Engineer: The target is a four-helix bundle protein from Bacteroidota, possibly one domain of it: MAYQNFTDLDVYKECRQFRMAISLLVKARFPPDEKFRLADQILRSSRSITANIAEGHGRYYYKENIRFCRISRASLFETLEHLITAFDEKYISDEQLVDYKAKVDLCGRLLNGYINFLKKQQKPREEDG

The starting minibinder is: METLEDKLDLDNPEDEFFLMLYMLYKYSQKKKGIEGKPTKEDLIEFAEKYPALFGDYIEEFKKNPEEISKLLDEFLEKL

Folding the sequences together gives this model.
């Protein structure tokens, strides 16, 4: 397909699944007094992952798309830090932390691969005609 | 404006890992209101605190402490 919506990107699909898994984890495991604290923080950071992929995809220039994908990856790591905080607070188990880390790793690999693909697309302009 | 990520090779697994470790450390310190450039010891100590996440890398560090220490120094010079 010569044209793709951002929702067709493998990186977007996987990060969306991760975002949804975070929402379920928060609902299942975070105590109510975290609603406007850690829960708010992790929901916002996880939602930023997919939002920045979508924002970058809408940009005309590959360099701008790459910049948003790097912001998305930073949000992915921020979300992992919030998971570490949840682990420190005993809201999630060792097994849950390891399981969600594996999800972060998969999203990270897809983001890195997508960034590398975009870097190849911004090479010399002779085909922009 | 050059960013840390502009200086990194994302196909290099050491760069990818150190970026993750650095970003986790930075967010952890930001929550505490602490700013500043981490030392090599700061990053190693942080990684050792979470063996469930970093155990394979900590084991590699134990096997090759001088090599891993050199790689960390090279990464930190890019900051």
């Amino acid at each position: 397909m010569a044209y793709q919506n951002f929702t067709d990107l493998d990186v977007y699909k996987e990060c969306r699944q991760f975002r949804m898994a975070i929402s379920l984890l928060v609902k299942a495991r975070f105590p109510p007094d975290e609603k406007f604290r850690l829960a708010d923080q992790i929901l916002r950071s996880s939602r930023s992952i997919t939002a920045n992929i979508a924002e970058g995809h809408g940009r005309y220039y590959y360099k701008e798309n790459i910049r948003f994908c790097r912001i998305s990856r930073a949000s992915l790591f921020e979300t992992l830090e919030h998971l570490i905080t949840a682990f420190d607070e005993k809201y999630i188990s060792d097994e849950q932390l390891v399981d969600y880390k594996a999800k972060v790793d998969l999203c990270g690999r897809l983001l890195n691969g997508y960034i590398n693909f975009l870097k190849k697309q911004q090479k010399p302009r002779e085909e922009d005609g | 404006m050059e960013t840390l990520e502009d200086k990194l090779d994302l196909d290099n697994p050491e760069d990818e890992f150190f970026l993750m470790l650095y970003m986790l450390y930075k967010y952890s310190q930001k929550k505490k209101g602490i700013e500043g450039k981490p030392t090599k010891e700061d990053l190693i100590e942080f990684a050792e605190k979470y063996p469930a996440l970093f155990g394979d890398y900590i084991e590699e560090f134990k096997k090759n402490p001088e090599e891993i220490s050199k790689l960390l120094d090279e990464f930190l010079e890019k900051l």

Where does it sit?

Analyst: On a helical face where target F77, L80, I84 and L97 form a hydrophobic patch, bordered by acidic E78, E81 and D88 and basic R70, R73 and K119. All structures and binding outcomes here are computed, not measured. Substitutions name binder residues, their contacts are target residues, and the template is the best design so far.

Engineer: First come M23->F and L24->V in helix 1. M23 touches target A74 and F77; L24 touches L80, E81 and I84.

Analyst: This design is far more likely to bind, by the model, and becomes the template. F23 meets F77, V24 keeps L80 and E81, and binder L19 gains R73. Aromatic packing or reduced crowding may help, but their effects are inseparable.

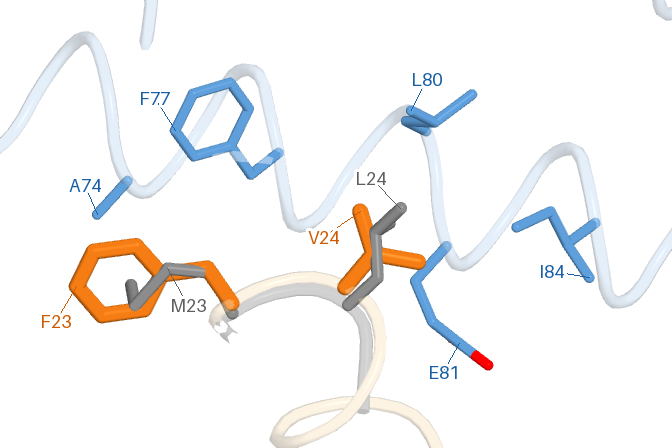
M23->F and L24->V near target F77, L80 and E81, with old side chains gray, new ones orange and target residues blue. Throughout, dashed lines are the polar contacts of just the one model drawn; the text follows the consensus of the predictions, so the two can differ.

Engineer: What about M20->F and E35->K? M20 lies against target F77, L80 and K101; loop residue E35 has no steady contact.

Analyst: They are predicted to be severely damaging, leaving no reliable pose. A rigid ring may fit poorly where methionine can bend, though the charge reversal could also matter.

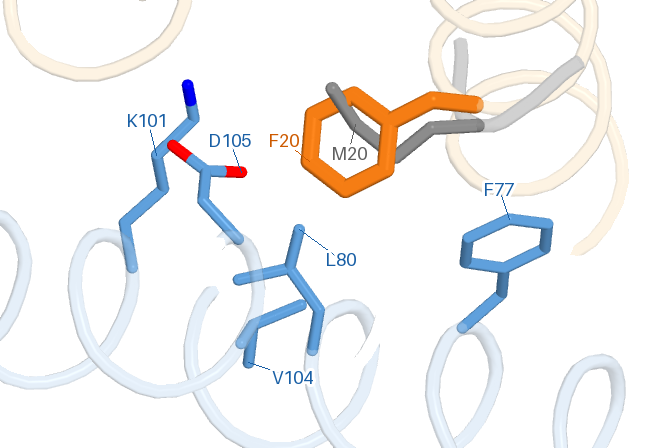
M20->F near target F77, L80 and K101.

Engineer: And V24->A with Y27->M? V24 contacts target L80 and E81; Y27, also in helix 1, covers F77, E78 and E81.

Analyst: Binding becomes much less likely, by the model. A24 only grazes E81, and M27 loses F77, suggesting thinner coverage of the hydrophobic patch.

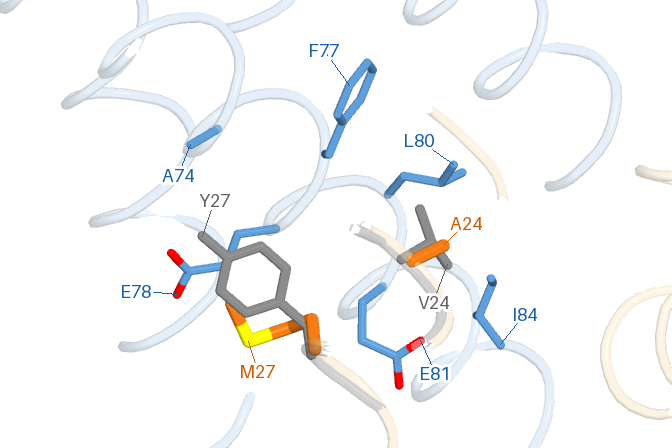
V24->A and Y27->M near target F77, L80 and E81.

Engineer: Next, D9->W and L19->I. Loop residue D9 has no stable partner; L19, in helix 1, rests on target R73 and F77.

Analyst: The pair is predicted to be highly damaging. W9 reaches R73, F77 and N112, while I19 loses its contacts. Tryptophan may compete for that space, or isoleucine's branching near the backbone may spoil the fit.

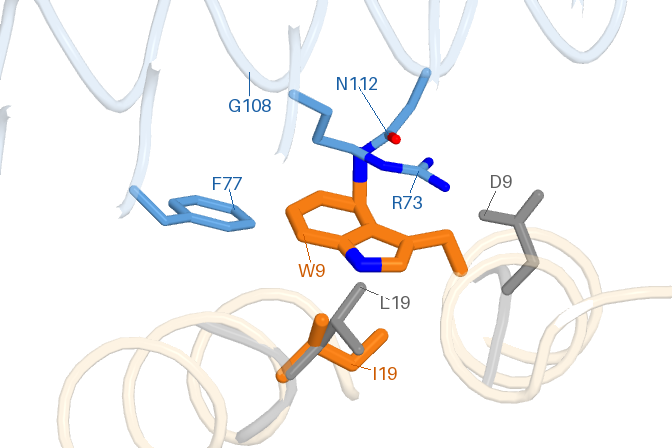
D9->W and L19->I near target R73, F77 and N112, with the old binder overlaid on the new pose.

Engineer: How about the loop substitutions E5->Q and Y50->E? E5 touches target R70; Y50 packs against I84, F87 and D88, hydrogen-bonding to D88.

Analyst: By the model, this design is far less likely to bind. The pose changes, Q5 skims E78, and E50 has no lasting contact. Glutamate probably sacrifices ring packing and repels D88.

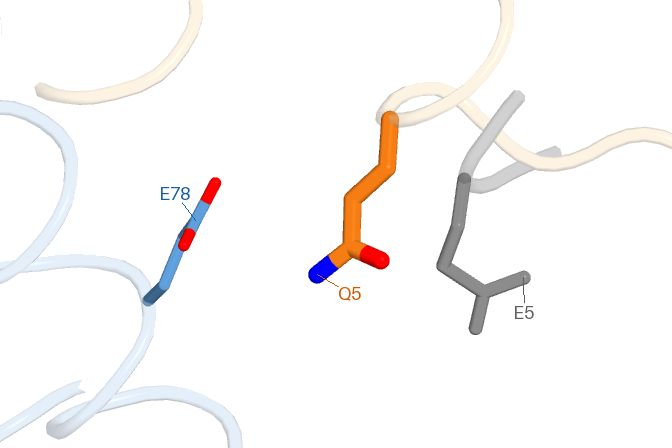
E5->Q near target E78, with the old binder overlaid on the new pose.

Engineer: Then E5->D and S28->A? E5 leans on target R70, and S28, in helix 1, on E81.

Analyst: These are predicted to be advantageous, and both enter the template. D5 forms salt bridges with R70 and R73 and a backbone hydrogen bond to K119; A28 keeps E81. The shorter acid may position its charge better, while alanine may steady the helix.

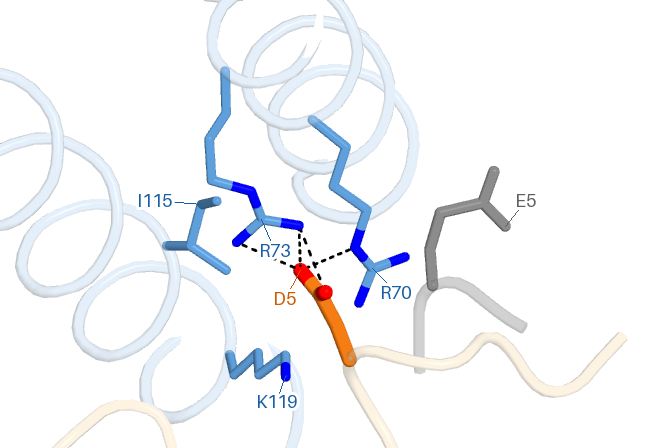
E5->D near target R70, R73 and K119.

Engineer: Consider D5->E, Y50->K and L53->F. D5 and Y50 hold the contacts just described; L53, in helix 3, touches target I84, L97 and K101.

Analyst: Together they are predicted to be very damaging. E5 loses the salt bridges and F53 loses K101. K50 pairs with D88 but gives up F87, so charge pairing seemingly cannot offset the losses.

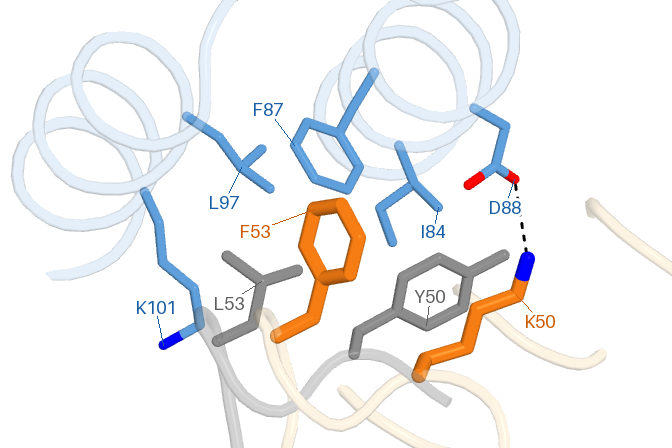
Y50->K and L53->F near target I84, F87, D88 and L97.

Engineer: What of D5->L and F23->V? D5 bridges target R70 and R73; F23 meets F77.

Analyst: They are predicted to be tolerated, with little change, so the template stays. L5 packs on R70, and V23 retains F77. Several contacts disappear, but binder D9 gains a salt bridge to K119, perhaps compensating.

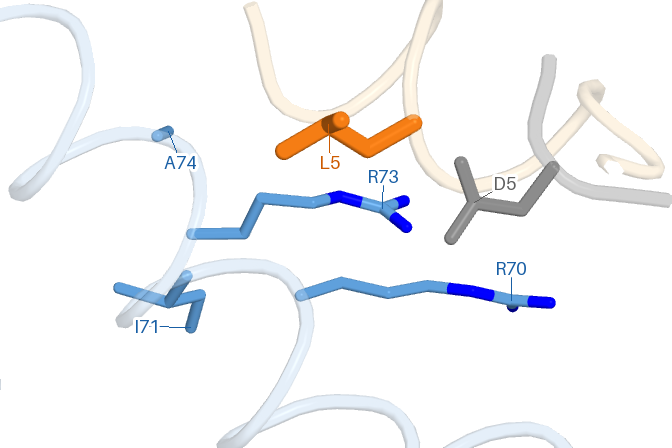
D5->L near target R70 and R73, with the old binder overlaid on the new pose.

Engineer: Now L10->N and V24->K. Loop residue L10 touches target N112 and I115; V24 touches F77, L80 and E81.

Analyst: The model makes binding far less likely and finds no convincing pose. Both replace hydrophobic side chains with polar ones, and burying lysine beside F77 and L80 is probably costly.

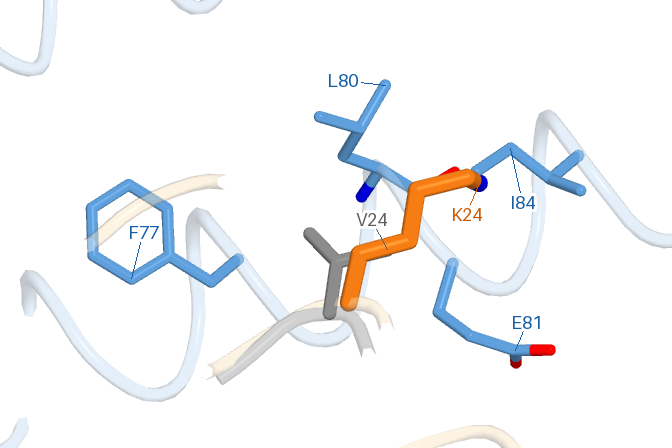
V24->K near target F77, L80 and E81, overlaid on the template's pose.

Engineer: And L19->I with Y27->R? L19 contacts target R73 and F77; Y27 spans F77, E78 and E81.

Analyst: The prediction is strongly damaging. I19 only brushes its partners, and binder R27 keeps the glutamates without forming a salt bridge. Isoleucine again seems to pack poorly, though it is never tested alone.

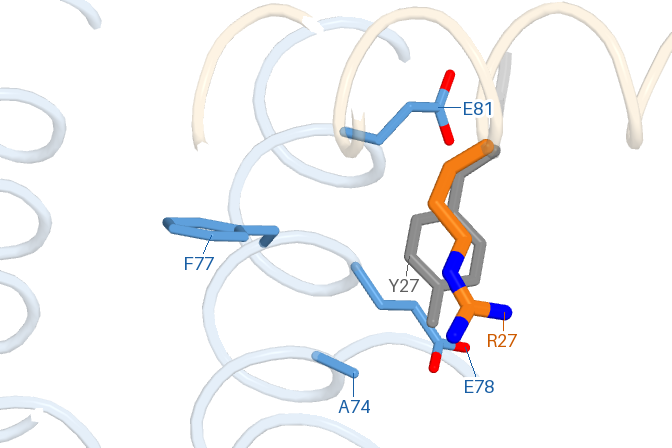
Y27->R near target F77, E78 and E81.

Engineer: At those positions, with the same starting contacts, what do L19->F and Y27->H do?

Analyst: This design is about as likely to bind, by the model, and the template stands. F19 keeps R73 and F77, perhaps because phenylalanine, like leucine, branches farther from the backbone. H27 loses F77, suggesting that contact is dispensable.

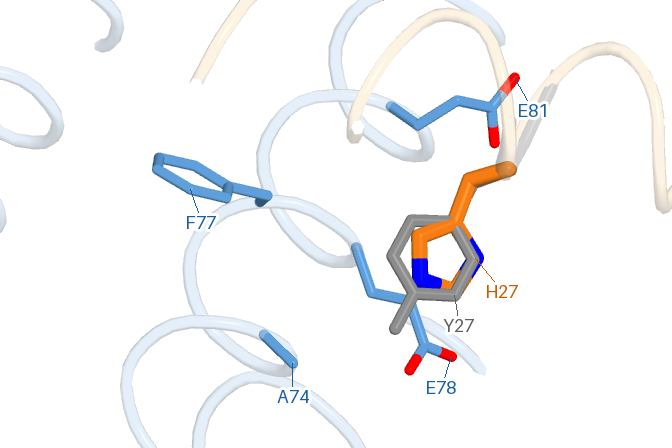
Y27->H near target F77, E78 and E81.

Engineer: Suppose M20->F accompanies Y27->R. Both old residues touch target F77, with M20 also on L80 and K101, and Y27 on E78 and E81.

Analyst: The combination is predicted to be heavily damaging. F20 adds V104, but R27 loses F77, binder L19 loses R73 and binder V24 loses E81. The ring may displace its neighbours, though arginine could share the blame.

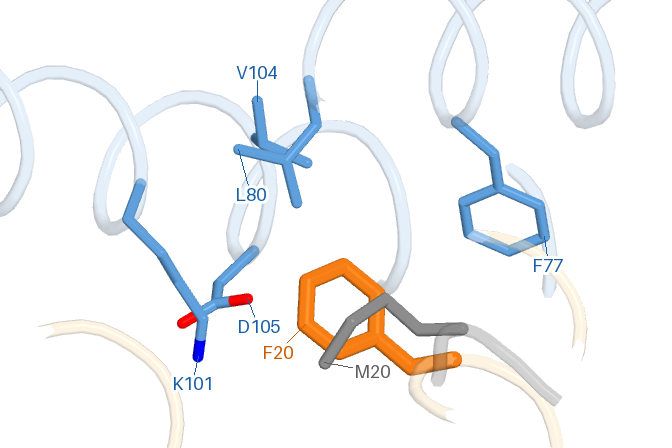
M20->F near target F77, L80, K101 and V104.

Engineer: What happens with D5->S and Y50->K? D5 engages target R70, R73 and K119; Y50 engages I84, F87 and D88.

Analyst: Binding is much less likely, by the model, with no dependable pose. Since leucine at position 5 was tolerated in its design, losing the tyrosine looks the likelier cause.

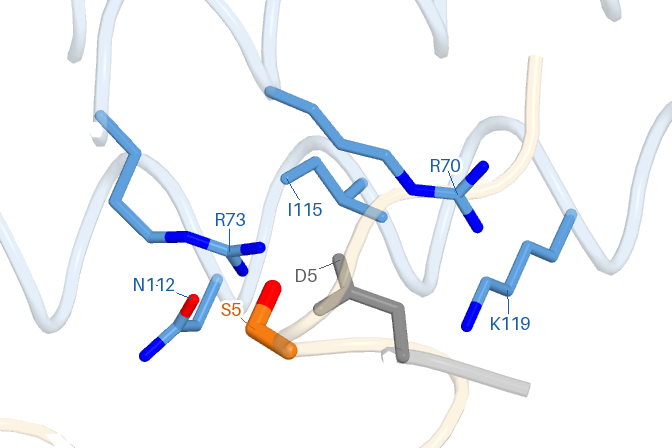
D5->S near target R70, R73 and K119, overlaid on the template's pose.

Engineer: And D5->E with Y50->K, starting from those same contacts?

Analyst: That is predicted to be severely damaging. E5 scarcely reaches R70, and K50 keeps only I84. The earlier drop with this pair therefore did not require L53->F.

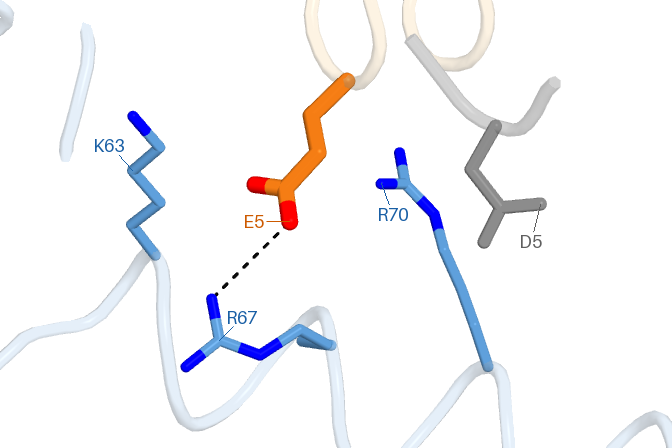
D5->E near target K63, R67 and R70, with the old binder overlaid on the new pose.

Engineer: Take E16->Q, M20->I and Y27->L, all in helix 1. E16 grazes target R109 and N112; M20 touches F77, L80 and K101; Y27 touches F77, E78 and E81.

Analyst: This design is less likely to bind, by the model. Q16 and L27 preserve the old contacts, but I20 keeps only F77, so methionine's reach may be what is missing.

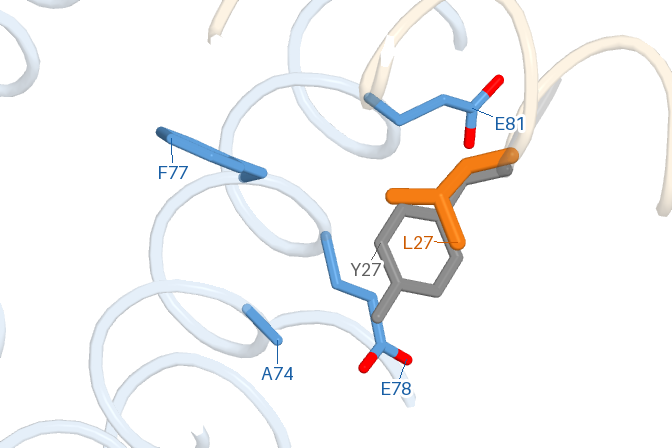
Y27->L near target F77, E78 and E81.

Engineer: What about E2->D, N12->D and Y27->A? Loop residues E2 and N12 have no steady partners; Y27 lies across target F77, E78 and E81.

Analyst: The set is predicted to be advantageous and becomes the template. D2 brushes R70, D12 has no stable contact, and A27 touches only E81. Binder D5 shifts its packing from R70 to R73. These contacts do not readily explain the gain.

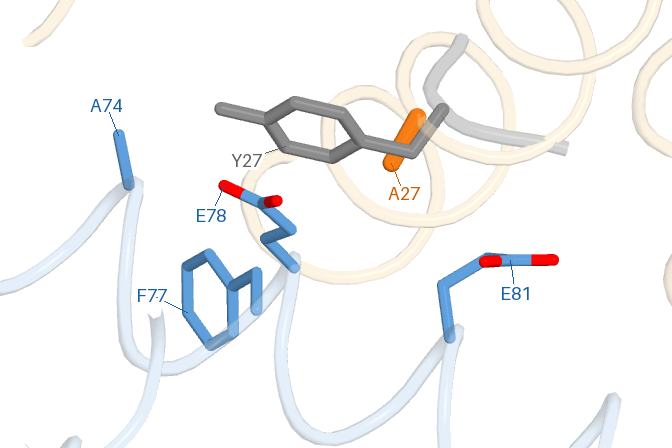
Y27->A near target F77, E78 and E81.

Engineer: And A27->I with Y50->L? A27 touches target E81; Y50 packs against I84 and F87 and hydrogen-bonds to D88.

Analyst: By the model, binding is far less likely, and no trustworthy pose emerges. Leucine lacks tyrosine's ring and hydroxyl, and isoleucine may crowd E81.

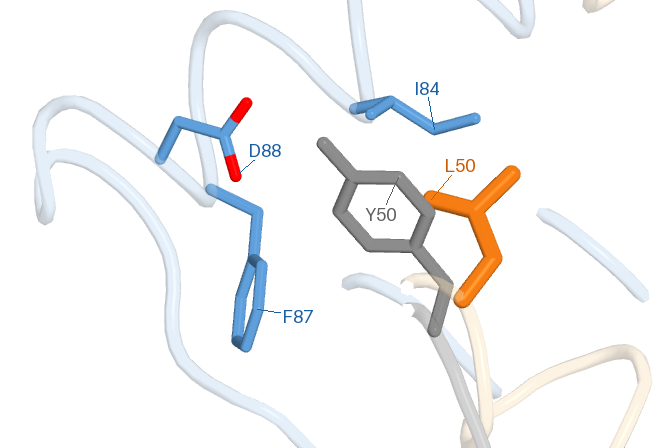
Y50->L near target I84, F87 and D88, overlaid on the template's pose.

Engineer: Which design is best overall?

Analyst: The one carrying E2->D, E5->D, N12->D, M23->F, L24->V, Y27->A and S28->A. It has a confident predicted interface and is far more likely to bind than the start, by the model: MDTLDDKLDLDDPEDEFFLMLYFVYKAAQKKKGIEGKPTKEDLIEFAEKYPALFGDYIEEFKKNPEEISKLLDEFLEKL

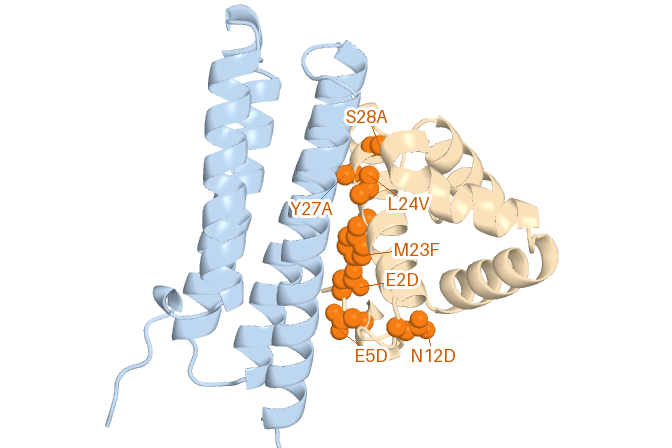
The final complex, target pale blue and binder pale orange, with side chains that differ from the start as orange spheres.

Engineer: What does this target want from a binder?

Analyst: The predictions favor hydrophobic packing with polar contacts around it. Binder M20, F23 and V24 cover target F77 and its surroundings, L19 meets R73, and L53 meets I84 and L97. Binder Y50 supplies a ring for I84 and F87 and a hydrogen bond to D88; every design replacing it fares far worse.

At the edges, the predictions favor binder D5 and D6 facing the basic cluster around R70, L10 against I115, and small A27 and A28 with K31 beside E81. Binder positions 5, 23 and 27 allow some variety.

They disfavor designs with isoleucine at binder position 19, phenylalanine or isoleucine at 20, alanine or lysine at 24, or arginine at 27, although each was tested only alongside other substitutions.